Engineer: The target is the preprotein translocase subunit SecD from Candidatus Peregrinibacteria, possibly one domain of it: MRRSLSIAVATMTLLTGCGGSVSTYHLQLDTEDPSRLTLLSLAVMRVVERRLQSVGEEIRGLDISQKEAGPELSFSVETQAASDLLQEDLTAPFALRIMRTAKEKEIPTIEAEGHGGFVETGVQEEHLEWVEASEERDNKGRITLAFTKDGRELMRKVFRENVGKNIGLFVRGRLVAKLQVDTAELKDDVIITGIPSAELARVFADDVNVGLYVTFTPLP

The starting design is a 68-residue minibinder: MAKYVLKKAEELLEKKVKSGKFSEEYIEKFRKKVEKWRKEVEGIDSFQADLAISYYMYTRLDIFKRLE

A model of the two together, with the target as the first chain:
């Protein structure tokens, strides 16, 4: 099972003669759980596909194959500008923060347009274990934040101290979700509802999970 | 937040068109994306939708800004 969990999704591979060059990356997946390896490989494929569409490139040869040194991502890129941009984007450092609404006299560390000022809680990417995307009725999206043991302890403190206030999820400095804390008690996971679609929830979950676990290393 | 990002996307499209540096195919692809985003922004009915759609557009717009 573990050795051949290749994401052999039916992709067309254009290796030569099609007006572009193959971009290749070694993938380091920071987990040994076979089911999570599969989920992350699928998430990587979706993240890269979405990025290729964002730069206006057609999807060509997108594949993850198992090599002796580990999984290897490949795809065709028509222009050097797109290749360089994707490399910068895929290799950029990941950062996540859970922040609380700044108090009246506090100096916020970040302002979110139309949502006010926020201050750090100490909860960061190393405290987040996994993000699950799911569908609610009417094709609405839901994200579930699962925390590490240390992260849950920190989040319990955040909930106890912020009843009646908002907390925000920031990815790379941008507010992407907001939740009002209605109770002092945190059950298990943090659930954010009301995402406009299940697809958008998946976009968030893929971006975060790939950011948490996957390191892209360009290959010649 | 989403309306602001959409306004920036519209401004960038106009700038790229006026520059003359980009193919008609590239401009048309970008124009279609902006038109799709406008429809999505018009459908926003909650703060959560505003944040989610804003994030989606922003991450795509940032890429378009850096692509020459």
């Amino acid at each position: 099972m573990r050795r051949s969990l290749s994401i052999a999704v039916a992709t067309m591979t254009l290796l030569t003669g099609c007006g572009g060059s193959v971009s290749t990356y070694h993938l380091q997946l920071d987990t040994e759980d076979p089911s999570r390896l599969t989920l992350l490989s699928l998430a990587v494929m979706r993240v890269v596909e979405r990025r290729l569409q964002s730069v206006g490139e057609e999807i060509r040869g997108l594949d993850i194959s198992q090599k002796e040194a580990g999984p290897e991502l490949s795809f065709s890129v028509e222009t050097q500008a797109a290749s360089d941009l994707l490399q910068e984007d895929l290799t950029a450092p990941f950062a996540l923060r859970i922040m609380r609404t700044a108090k009246e006299k506090e100096i916020p560390t970040i302002e979110a347009e139309g949502h006010g000022g926020f201050v750090e809680t100490g909860v960061q990417e190393e405290h987040l274990e996994w993000v699950e995307a799911s569908e609610e009725r009417d094709n609405k999206g839901r994200i579930t934040l699962a925390f590490t043991k240390d992260g849950r302890e920190l989040m319990r403190k955040v909930f106890r101290e912020n009843v009646g206030k908002n907390i925000g999820l920031f990815v790379r400095g941008r507010l992407v979700a907001k939740l009002q804390v209605d109770t002092a008690e945190l059950k298990d996971d943090v659930i954010i509802t009301g995402i406009p679609s299940a697809e958008l929830a998946r976009v968030f979950a893929d971006d975060v999970n790939v950011g948490l676990y996957v390191t892209f290393t360009p290959l010649p | 937040m989403a309306k602001y990002v959409l306004k920036k996307a519209e401004e960038l499209l106009e700038k790229k068109v006026k520059s003359g540096k980009f193919s008609e195919e590239y401009i048309e692809k970008f124009r279609k994306k902006v038109e799709k985003w406008r429809k999505e922004v018009e459908g926003i009915d909650s703060f959560q939708a505003d944040l989610a759609i804003s994030y989606y557009m922003y991450t795509r717009l940032d890429i378009f800004k850096r692509l020459e």

How does it sit?

Analyst: Mainly through helix 3. Binder L51 and Y55 lie against the target strand around V176, Y56 meets target L200 and V203, and I63, R66 and L67 reach the target helix bearing L85. All structures and binding effects here come from computational prediction, not laboratory measurement.

Engineer: Take R60→G with I63→V. In helix 3, R60 sits near target R50 and R51, and I63 touches target S54, V55 and L85. Is this variant a downgrade?

Analyst: No, it is predicted to be a lateral move, so the start remains the working design. G60 grazes target S54, and V63 keeps target V55 and L85. Removing the charge repulsion seems insufficient in this pairing.

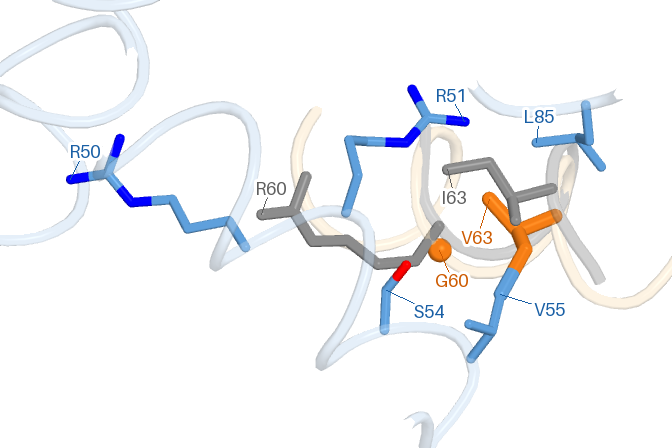
R60→G and I63→V near target R50, R51, S54, V55 and L85, with old side chains gray, new ones orange and target residues blue. Each close-up shows one of several predicted models, with close polar atoms joined by dashes; the description keeps to bonds found in a majority of the models.

Engineer: K33 in helix 2 brushes target Q53, while Y55 rests on target V176 and F204 and hydrogen-bonds to D207. Should K33→H with Y55→V increase affinity?

Analyst: No, a decrease is expected. The variant cannot be placed reliably. Losing the tyrosine's ring and hydroxyl is a plausible cause, but neither edit is isolated.

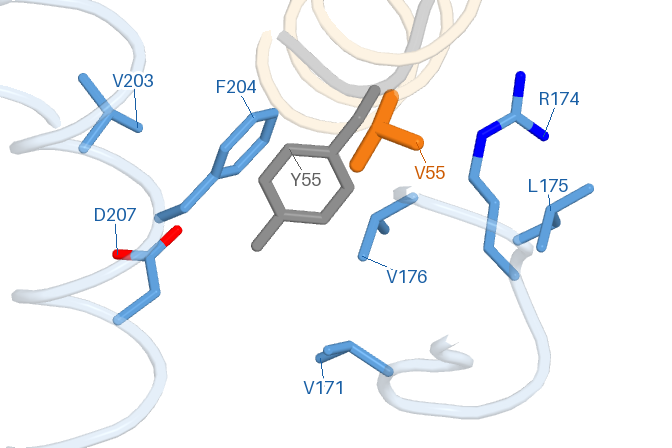
Y55→V laid onto the earlier design's pose, near target V176, F204 and D207.

Engineer: Y4 in helix 1 touches target E113, and D50 in helix 3 skims target H115. Plainly, does Y4→I with D50→N help or harm?

Analyst: It harms predicted binding. The pose is uncertain, so contacts cannot explain why.

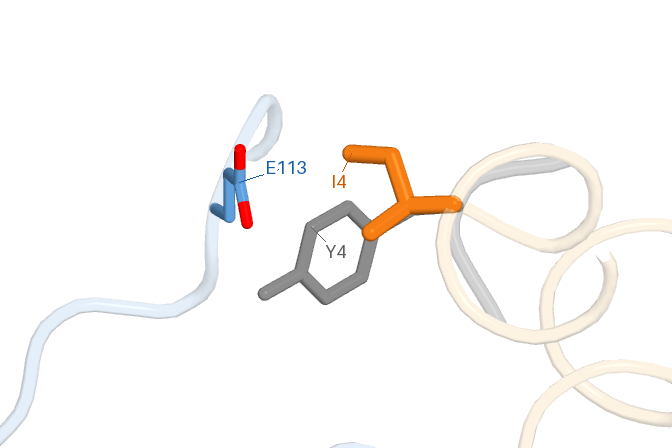
Y4→I beside target E113.

Engineer: I63→Q puts an amide where isoleucine meets target S54, V55 and L85. Keep, cut or indifferent?

Analyst: Indifferent; modelled binding is flat, and I63 stays. Q63 touches target R51 and L85 and hydrogen-bonds to S54 and D89, suggesting that polar contacts can replace greasy ones here.

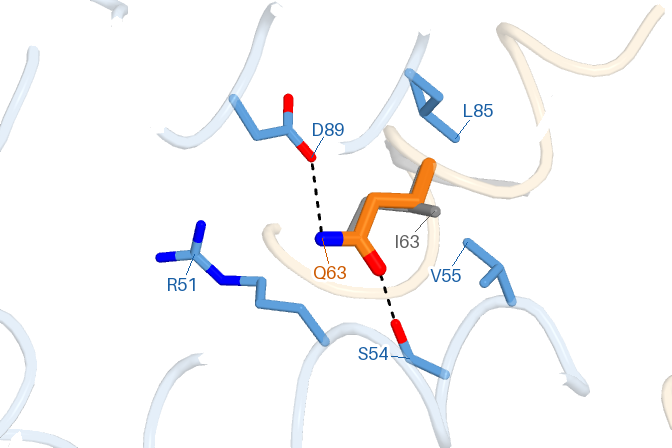
I63→Q among target R51, S54, V55, L85 and D89.

Engineer: In helix 3, Y58 leans on target R174 and F64 on target S54. Does Y58→N with F64→A bind more tightly?

Analyst: Yes, far more tightly by prediction, and it becomes the working design. N58 still meets target R174, while A64 hardly reaches S54. Binder D62 gains a salt bridge to target R174, and I63 gains contact with target R51. Smaller side chains may let the helix settle better, though the edits share the credit.

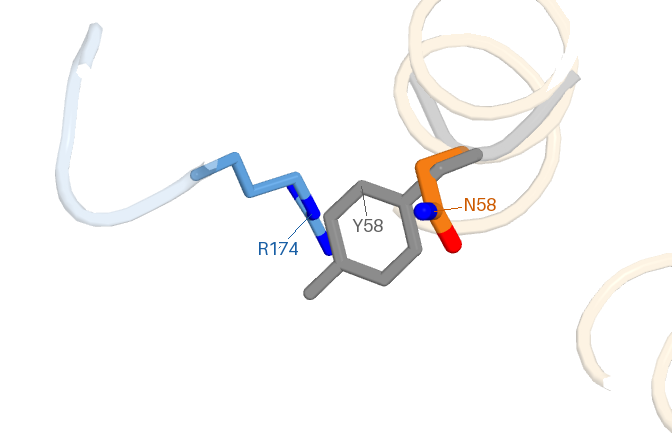
Y58→N beside target R174.

Engineer: D50 now hydrogen-bonds to target H115, and R66, late in helix 3, touches target L85 and pairs with E88. Is D50→S with R66→I a downgrade?

Analyst: Yes, a large predicted one, with no dependable pose. Isoleucine cannot form the salt bridge and serine may not reach the histidine, so either could contribute.

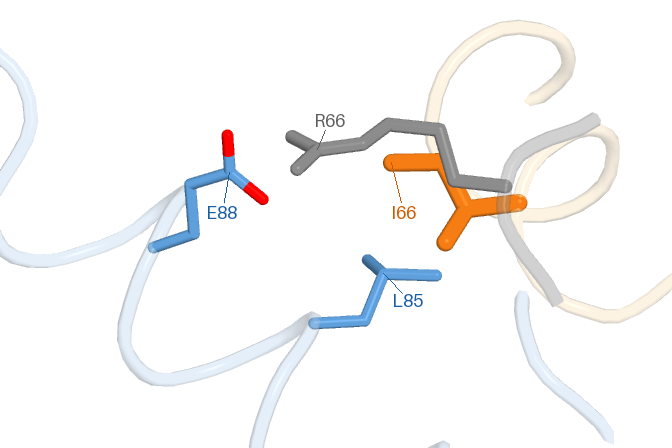
R66→I near target L85 and E88.

Engineer: A64 only grazes target S54. Is A64→Y expected to raise affinity?

Analyst: No, it is expected to fall, even though Y64 hydrogen-bonds to the backbone of target S54. This position seems to prefer a small residue, consistent with the earlier variant that removed phenylalanine.

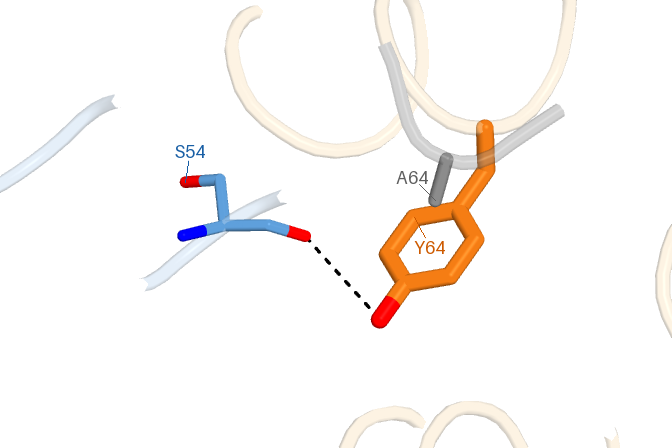
A64→Y beside target S54.

Engineer: Y55→D replaces the tyrosine that contacts target V176, F204 and D207. Does it help or harm?

Analyst: It harms computed binding greatly. D55 retains only target V176, and binder A52 also loses target F204. The likely cost is lost aromatic packing, plus a negative charge in a greasy site beside acidic target D207.

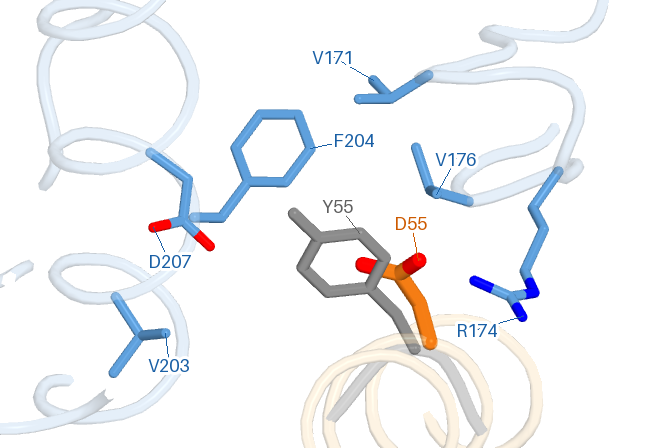
Y55→D among target V176, F204 and D207.

Engineer: In helix 3, I53 rests on target P196 and D62 pairs with target R174. What is your call on I53→F with D62→W?

Analyst: Cut; predicted binding worsens. F53 shifts to target L200, and W62 lies against target L85, E88 and D89. The new packing apparently does not repay what is lost, including the salt bridge.

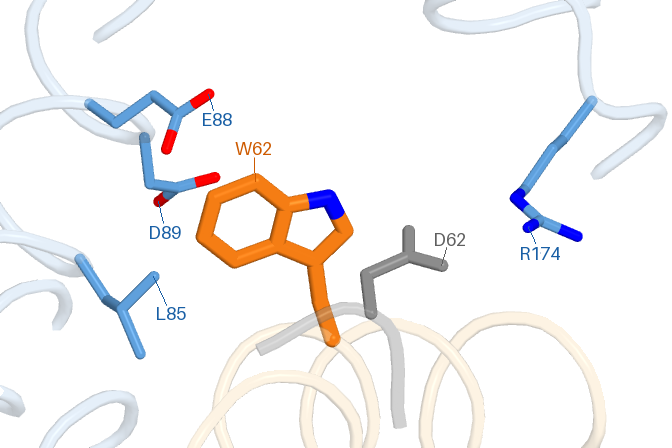
D62→W with target L85, E88, D89 and R174.

Engineer: R60 currently lies against target S54. Does R60→F bind more tightly than the working design?

Analyst: Yes, tighter binding is predicted, and the edit carries forward. F60 covers target Q53 and S54. Since the glycine variant also removed the charge without benefit, the ring's packing probably matters. Binder D50 loses its hydrogen bond to target H115, so that bond looks dispensable.

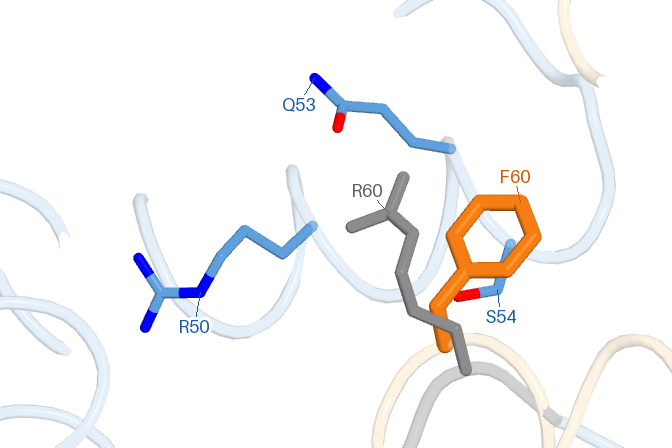
R60→F near target R50, Q53 and S54.

Engineer: D62→A changes the aspartate paired with target R174. Should we consider it a downgrade?

Analyst: Yes, a predicted downgrade. A62 makes no lasting contact with the target. This single edit supports the inference that the salt bridge contributes.

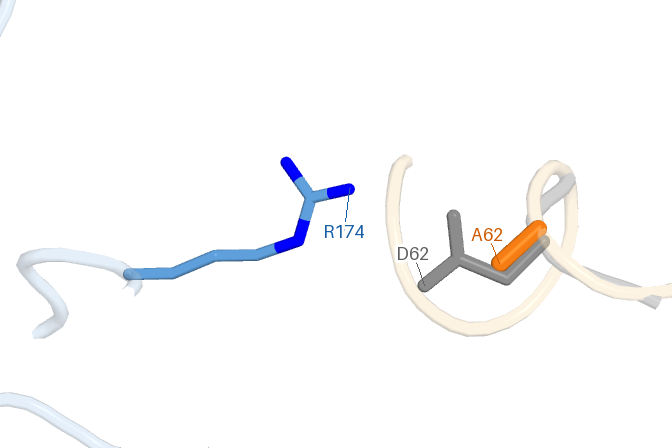
D62→A beside target R174.

Engineer: Loop residue D45 brushes target K140, and L51 nestles against target H115, L175, V176 and A177. Should D45→W with L51→E increase affinity?

Analyst: No, a large decrease is expected. W45 lies on target K140, while E51 hydrogen-bonds to target H115 and keeps L175 and V176 but loses A177. Pressing a carboxylate against that hydrophobic strand is probably costly, although tryptophan may share the blame.

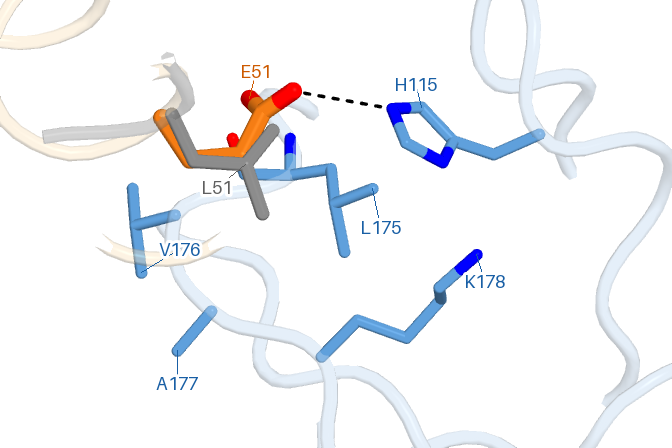
L51→E against target H115, L175, V176 and A177.

Engineer: L51→M with Y55→G changes that same leucine and the tyrosine on target V176, F204 and D207. Help or harm?

Analyst: Severe harm, as modelled. M51 retains only target H115 and L175, and G55 has no stable contact. Glycine likely leaves a gap and may loosen the helix; methionine's own effect is unresolved.

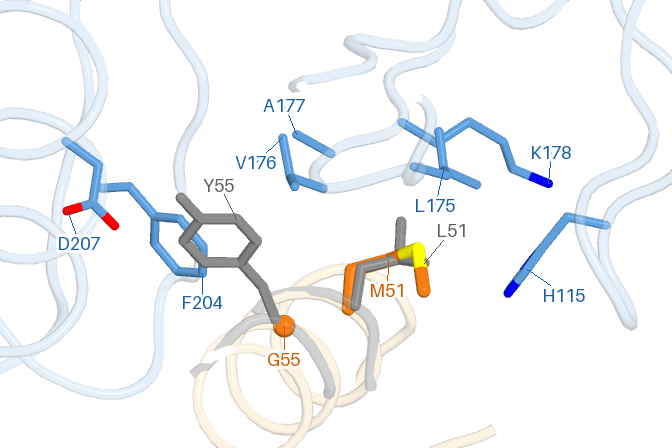
L51→M and Y55→G with target H115, L175, V176, F204 and D207.

Engineer: I63 now touches target R51, S54 and D89, and L67 in the terminal loop touches target V55, A82 and L85. Keep, cut or indifferent on I63→P with L67→Y?

Analyst: Cut; predicted binding is far worse, and no trustworthy pose emerges. Proline may disrupt helix 3, or tyrosine may crowd the leucine's site.

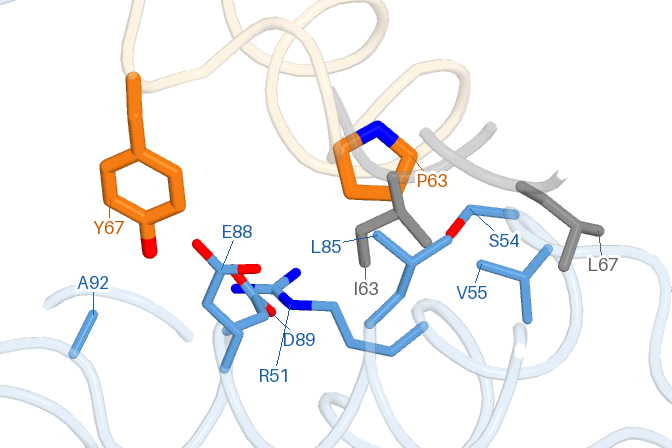
I63→P and L67→Y near target R51, S54, V55, L85 and D89.

Engineer: E40 in helix 2 has no consistent target contact, and F47 in helix 3 leans on target K178. Does E40→M with F47→E bind more tightly?

Analyst: Yes, by prediction, and both join the working design. M40 reaches target L200, while E47 touches target H115 and forms a salt bridge with K178. Each suits its partner, greasy to greasy and acid to base, so either could account for the gain.

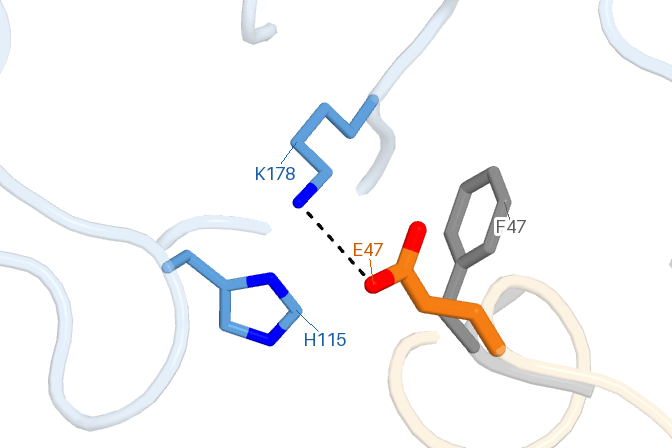
F47→E near target H115 and K178.

Engineer: I63 still meets target R51, S54 and D89. Is I63→V alone a downgrade?

Analyst: No, the prediction is essentially level, so I63 stays. V63 keeps target S54 and D89 but loses R51, a contact that seems to add little.

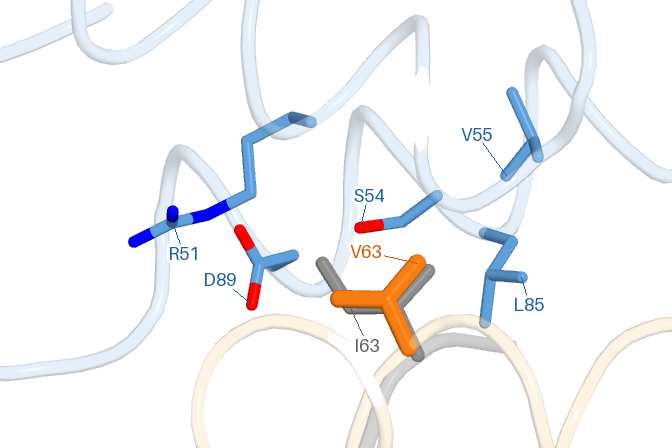
I63→V among target R51, S54 and D89.

Engineer: Pair I63→V with R66→K, where arginine touches target L85 and bridges to E88. Is higher affinity expected?

Analyst: No, little change is expected, and the working design stands. V63 again meets target S54 and D89, and K66 preserves both of arginine's contacts. Either long, positive side chain appears to serve.

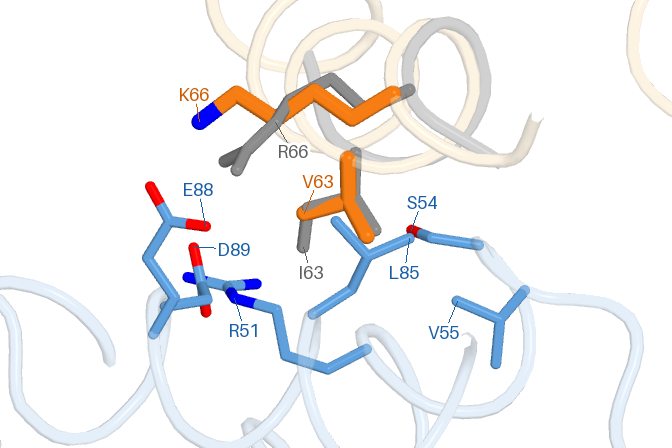
I63→V and R66→K with target S54, L85, E88 and D89.

Engineer: Which design ranks best overall?

Analyst: The one carrying E40→M, F47→E, Y58→N, R60→F and F64→A, predicted to bind far better than the start: MAKYVLKKAEELLEKKVKSGKFSEEYIEKFRKKVEKWRKMVEGIDSEQADLAISYYMNTFLDIAKRLE

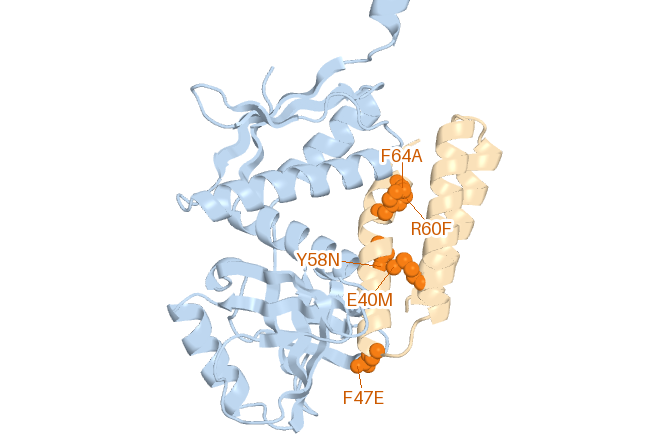
The whole final complex, with the target pale blue, the binder pale orange and side chains that differ from the start as orange spheres.

Engineer: What does this target want from a binder?

Analyst: The predictions favor a helix with a hydrophobic center and matched charges on either side. The best-supported anchor is binder Y55, with its ring on target V176 and F204 and a hydrogen bond to D207. Leucine at 51 appears to suit the neighboring target strand, though that evidence comes from paired edits.

Single edits also favor an acid at binder 62 for target R174, phenylalanine at 60 over target Q53 and S54, and a small residue at 64. Paired edits point to methionine at 40 for target L200, glutamate at 47 for target K178, asparagine at 58, and arginine or lysine at 66 for target E88. Binder position 63 tolerates isoleucine, valine or glutamine.

The predictions argue against shrinking binder Y55 or making it acidic, removing the acid at 62, and putting a bulky ring at 64. With less certainty about the individual edit, they also disfavor an acid at 51, an uncharged residue at 66 and proline within helix 3.